Interviewer: The target is a thioredoxin from Pseudomonadota: MANIPSATDATFEEKVLKSDIPVLVDFTAAWCGPCKAMAPAIEDLAREYEGEAAVYLVDIDENPDTRHAQGIMGVPTFMIFNRGELVERFTGSMSRSKLAAALEAAIEAAQ

The starting binder is this nanobody: EVQLVESGGGLVQPGGSLRLSCAASGFEEDVLSDSWVRQAPGKGLEWVAVILWETGDTDYVDSVKGRFTISRDNAKKSLYLQMNSLRAEDTAVYYCARRLRQRTGGRVERKTVRGQGTLVTVSS

Computed backbone of the complex, before any changes:
Amino acid sequence: MANIPSATDATFEEKVLKSDIPVLVDFTAAWCGPCKAMAPAIEDLAREYEGEAAVYLVDIDENPDTRHAQGIMGVPTFMIFNRGELVERFTGSMSRSKLAAALEAAIEAAQ
Amino acid sequence: EVQLVESGGGLVQPGGSLRLSCAASGFEEDVLSDSWVRQAPGKGLEWVAVILWETGDTDYVDSVKGRFTISRDNAKKSLYLQMNSLRAEDTAVYYCARRLRQRTGGRVERKTVRGQGTLVTVSS
């Protein structure tokens, strides 16, 4: 099972905003039960889209600057970026297939 | 190989409706997703809608949410776009696109196939 890499206050710009491929960010926290329940689905997405889209976790307690800059009010929150532009935002738990549809959309838009 | 042919375009007044179809021919491997993209005169391509083949989950560009519906017929591997409440800014050539998974000698690769397009003109 592949681990999902993290982005931090120090790395968010380079990993997410300056990425040449679509990026899914899973904003999470250690106390978030729904975030933990979704972890296997997010790991599956990261594996399925390797090379076409990147997936990162951002812990909102460990990364307050990113939390503030992106306006994160609750977790889980999912954001998809295309070359630094926010193209999708979902607040709350989300099905794997809905996130996959949003990633397919982002991949198609980037072509 | 897979070929896609769009149909159903035409001239329609603002507020009208059209239904676009995308017919597939040739042998197809696993379909991942189908999309509609459009190109307005003098503009670049804009993604409009996507549907996942396995689950039927969809997504739309904000400007068409609530007005357009993407759908499919799994048995025929056909794709449709129902366009309601059409506006002048919807004028474009509409293309269907299909993302495929191909297996060759144990390798899995992804490929996009696009059709030739169908013109939709929304004008009074």

How does it sit?

Designer: Mainly against the target's C-terminal helix. The binder's W47, V50 and L52 cover an alanine-rich stretch, and its S33 hydrogen-bonds to target E104. Binder arginines R99, R110 and R114 pair with glutamates among the target's E52, E104 and E108. Numbering runs sequentially along each chain, without an antibody scheme. Every structure and effect described here is computed, not measured.

Interviewer: What is the predicted binding consequence of the nanobody mutation D57A?

Designer: Improvement. Alanine gives up a hydrogen bond to target S97 but still rests against it, and binder D59 now meets target A101. Shedding a charge that is costly to bury may outweigh the lost bond. This becomes the baseline.

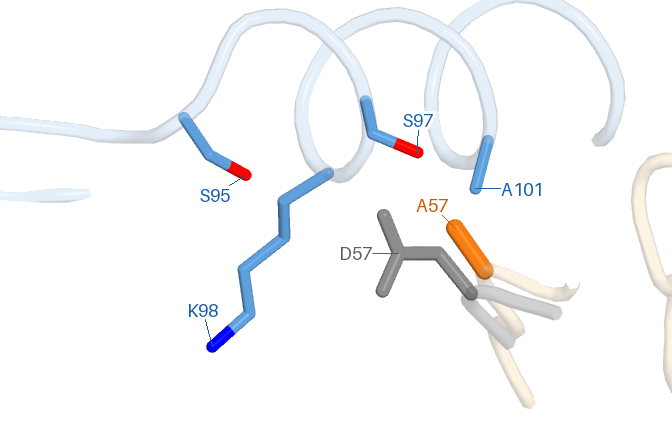
D57A near target S97, K98 and A101, with the old side chain gray, the new one orange and target residues blue. These views use one predicted model apiece and draw its polar contacts as dashes; the discussion ignores those that don't recur across predictions.

Interviewer: How would you describe the impact of D34M+T112S?

Designer: Positive, the prediction says. T112 only grazed target E108 and Q111, whereas serine hydrogen-bonds to E108. Position 34 has no stable contact either way. Binder L32 also reaches target E104, and binder R101 pairs with target E48. Neither mutation can take sole credit, and both carry forward.

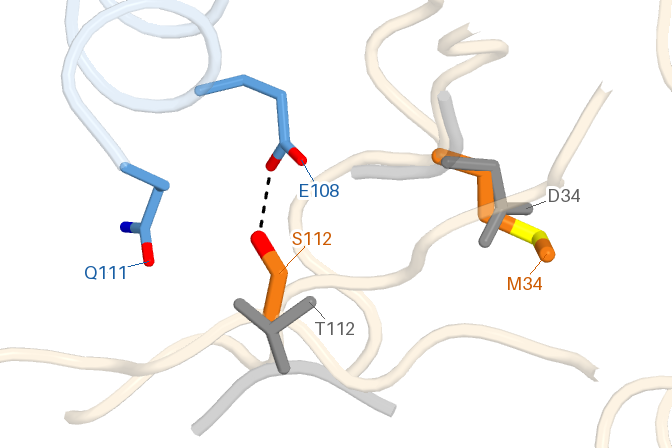
D34M+T112S, with target E108 and Q111.

Interviewer: Does T55L weaken or strengthen the association?

Designer: It is predicted to weaken it. Leucine still touches target S97 but lacks the hydroxyl that bonded to it, and binder S112 loses its bond to target E108. A small polar group seems to suit this spot, so T55 stays.

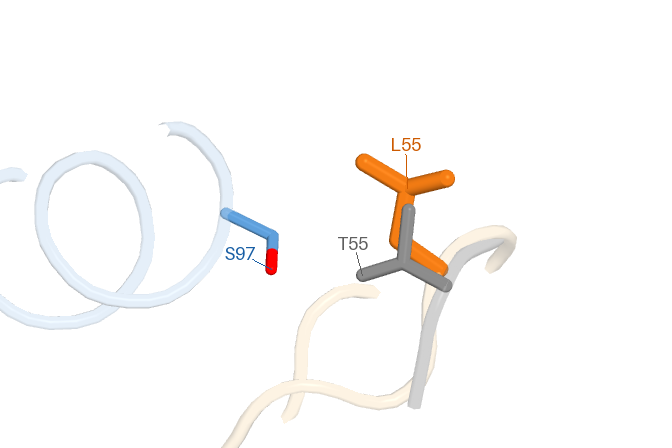
T55L beside target S97.

Interviewer: Is the S35K variant expected to keep, gain or lose binding?

Designer: To lose a great deal. Serine just brushes target E108, and with lysine the binder cannot be placed reliably. Despite the inviting negative charge nearby, there may be no room for a long side chain.

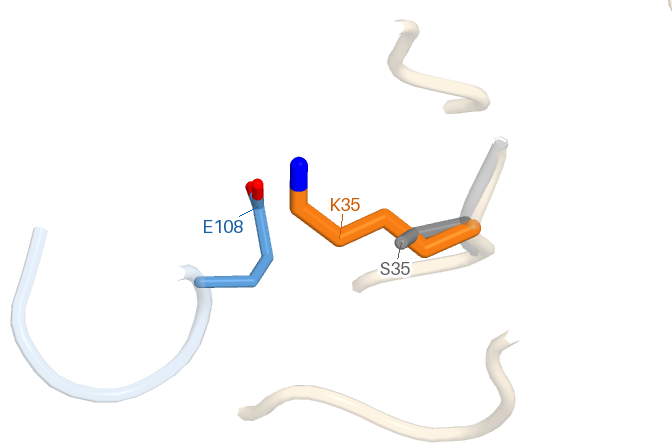
S35K laid onto the baseline's pose, near target E108.

Interviewer: What is the forecast for V31D+R101V?

Designer: Decline. Position 31 has no lasting contact before or after, while valine removes R101's salt bridge to target E48. Binder L32, L52 and S112 also lose contacts. The missing bridge is a plausible cause, but the mutations' effects cannot be separated.

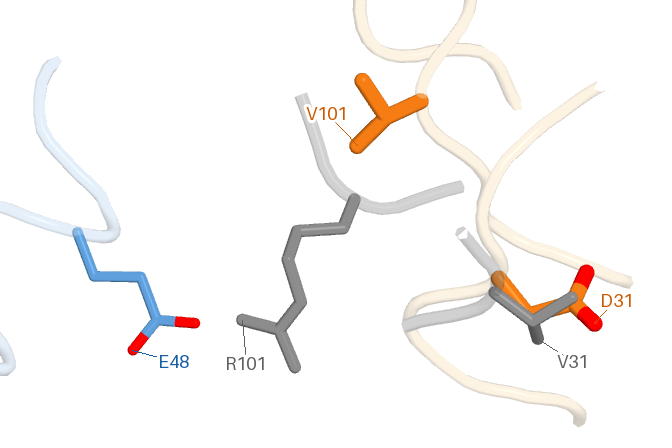
V31D+R101V, with target E48.

Interviewer: What impact does L52S have?

Designer: A strongly negative one in the prediction. Leucine lies across target S97, A100, A101 and E104, and serine leaves no dependable binding pose. The alanines probably offer a flat, nonpolar patch that needs a substantial hydrophobic partner.

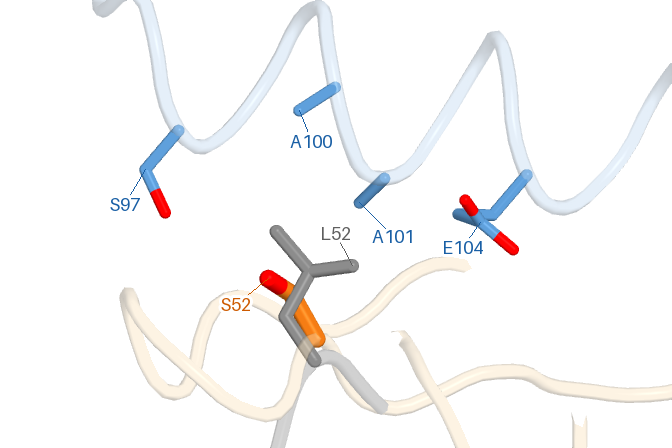
L52S laid onto the baseline's pose, with target S97, A100, A101 and E104.

Interviewer: Does S33V strengthen the association or weaken it?

Designer: It weakens it sharply, as modelled. Valine stays against target E104 but cannot hydrogen-bond to it as serine did. Binder L32 and S112 lose their contacts too, suggesting that the hydroxyl helps seat the wider interface.

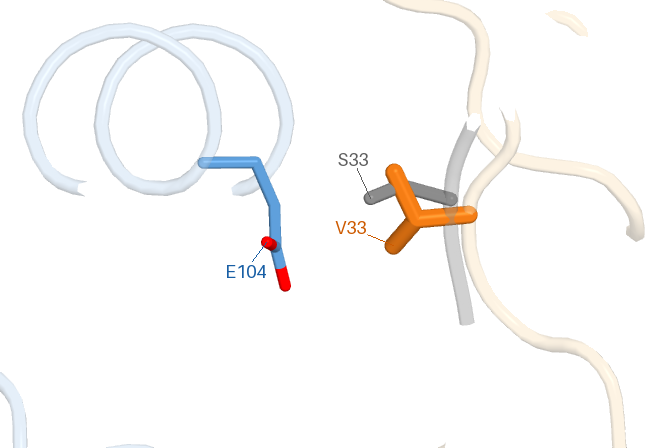
S33V beside target E104.

Interviewer: Should S112N keep, gain or lose binding?

Designer: It is expected to lose some. Asparagine drops the bond to target E108 and merely skims Q111, while binder V37 comes off E108 as well. Polarity alone apparently isn't enough here.

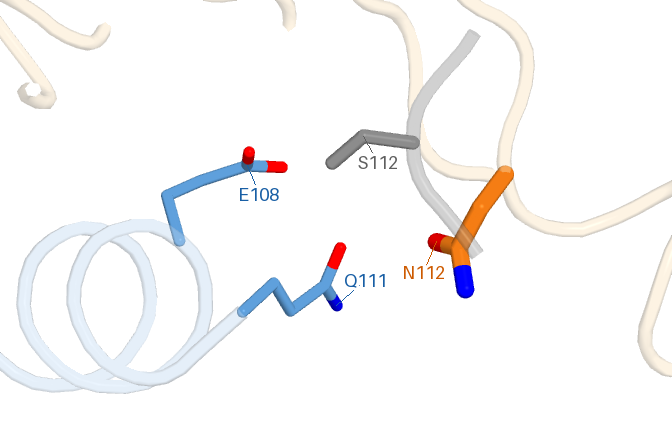
S112N near target E108 and Q111.

Interviewer: And S112Y?

Designer: Decline, and a steep one in the prediction. Tyrosine keeps a hydrogen bond to target E108 and lies against both it and Q111. However, binder L32 leaves target E104, and binder L52 leaves target S97. The bulky ring may win its local contacts by shifting the rest of the binder.

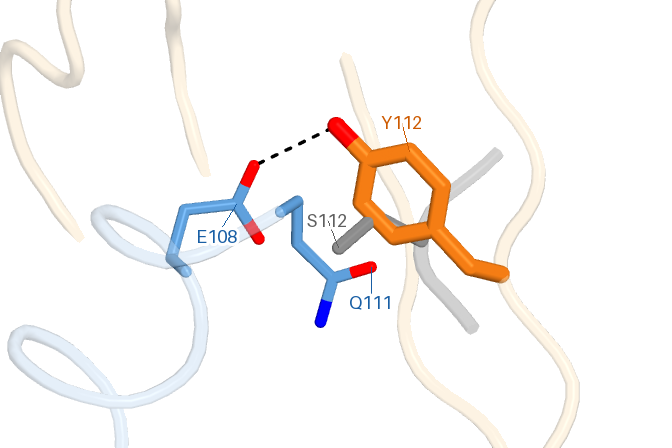
S112Y near target E108 and Q111.

Interviewer: How would you describe the effect of L32F+S33A?

Designer: Very negative for computed binding. Phenylalanine extends position 32's reach from target E104 to E48 and Y49, but alanine loses serine's hold on E104. That fits the hydroxyl's apparent importance in S33V, although phenylalanine could share the blame.

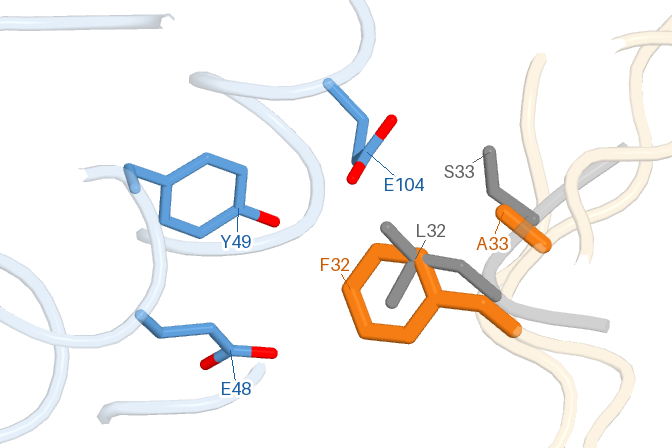
L32F+S33A, with target E48, Y49 and E104.

Interviewer: Does L32K weaken or strengthen the association?

Designer: It is predicted to strengthen it. Leucine touched only target E104, while lysine also lies along E48 and Y49 and forms a salt bridge with E48. Its carbon chain probably preserves the packing while its charged tip suits the acidic surroundings. L32K joins the baseline.

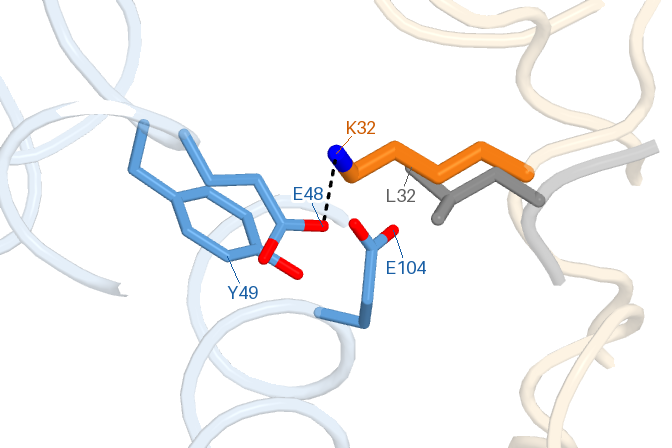
L32K among target E48, Y49 and E104.

Interviewer: Is A57L expected to keep, gain or lose binding?

Designer: To lose it heavily. Leucine touches target S97 just as alanine does, but binder T55 loses its bond to S97, and binder V50 leaves target A105. The extra bulk may wedge the surfaces apart.

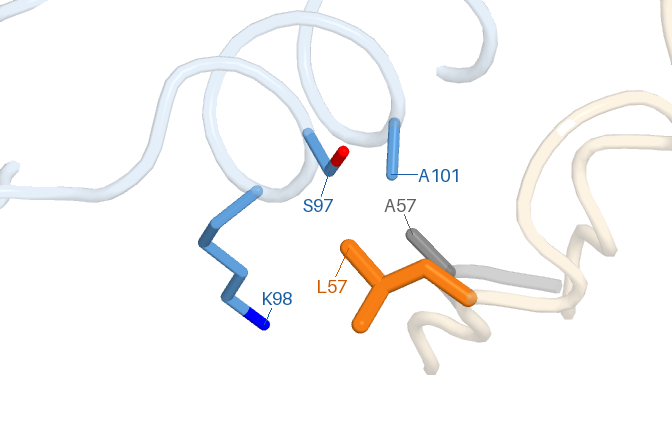
A57L near target S97, K98 and A101.

Interviewer: Give me a verdict on the predicted consequence of K32N.

Designer: Decline. Asparagine makes a hydrogen bond to target E104 but surrenders lysine's packing and the bridge to target E48. Reach and positive charge together seem worth more than that bond.

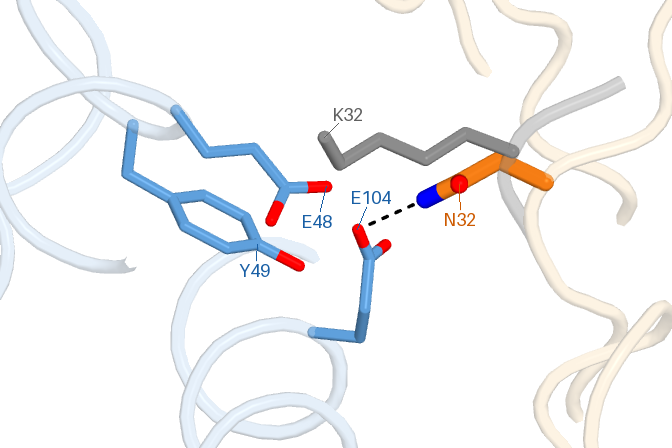
K32N, with target E48, Y49 and E104.

Interviewer: What is the impact of D59Y?

Designer: Negative, as computed. Aspartate touches target A101 and pairs with K98, though it sits near the like-charged E88. Tyrosine hydrogen-bonds to E88 and spreads over target F90, K98, A101 and A102. That broader contact apparently fails to repay the lost salt bridge.

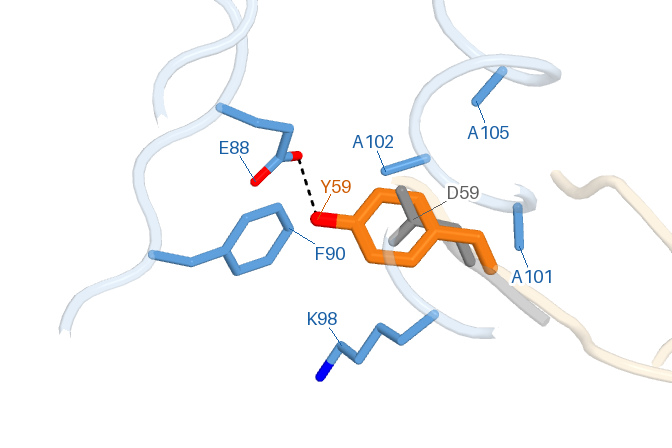
D59Y, with target E88, F90, K98, A101 and A102.

Interviewer: Does D59R make the association weaker or stronger?

Designer: Weaker, in the prediction. Arginine bridges to target E88 and touches F90 and A101, but puts a positive charge beside target K98, aspartate's former partner. Both replacements suggest that pairing with K98 matters more than satisfying E88.

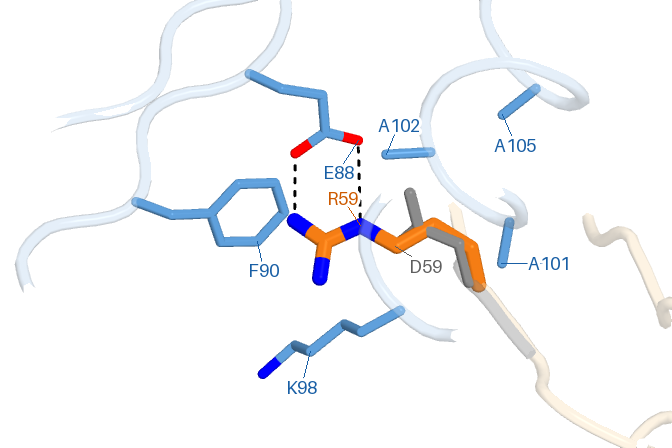
D59R, with target E88, F90, K98 and A101.

Interviewer: Would S112D keep, gain or lose binding?

Designer: A loss is expected. Serine's hydrogen bond to target E108 gives way to a negative charge beside that glutamate, and the two probably repel. The baseline keeps serine.

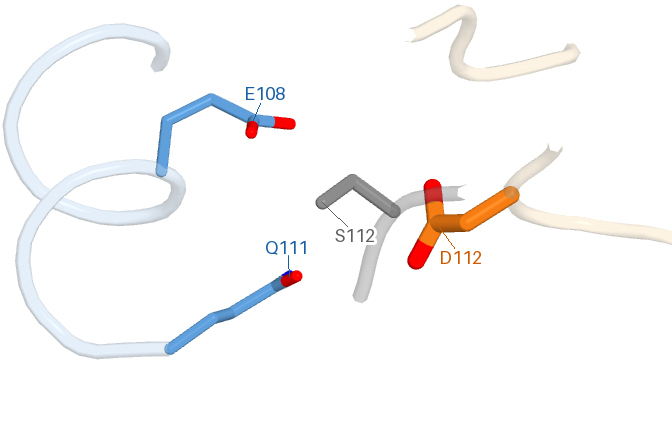
S112D near target E108 and Q111.

Interviewer: Which design comes out best overall?

Designer: The one carrying L32K+D34M+D57A+T112S. It is predicted to bind far better than the start, with a confidently modelled interface. Its sequence is: EVQLVESGGGLVQPGGSLRLSCAASGFEEDVKSMSWVRQAPGKGLEWVAVILWETGATDYVDSVKGRFTISRDNAKKSLYLQMNSLRAEDTAVYYCARRLRQRTGGRVERKSVRGQGTLVTVSS

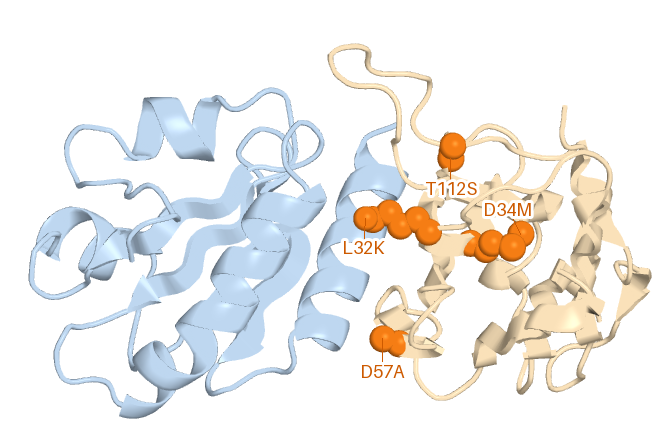
The whole final complex, with the target pale blue, the binder pale orange and side chains that differ from the start as orange spheres.

Interviewer: So what does this target want from a binder?

Designer: The predictions favor hydrophobic cover for the helix's alanines, from binder W47, V50 and L52, surrounded by complementary charges. Binder K32 pairs with target E48, R99 with target E52 and E104, R114 with target E108, and D59 with target K98. They also favor small hydroxyl side chains on the binder: S33 for target E104, T55 for target S97 and S112 for target E108. Position 57 does best with alanine among the residues tried.

They disfavor bulk at binder positions 35, 57 and 112, a small polar residue at 52, losing the hydroxyl at 33 or 55, and like charges beside target E108 or K98. Extra contacts at one position are a poor trade when they cost a well-placed salt bridge or disturb the fit elsewhere.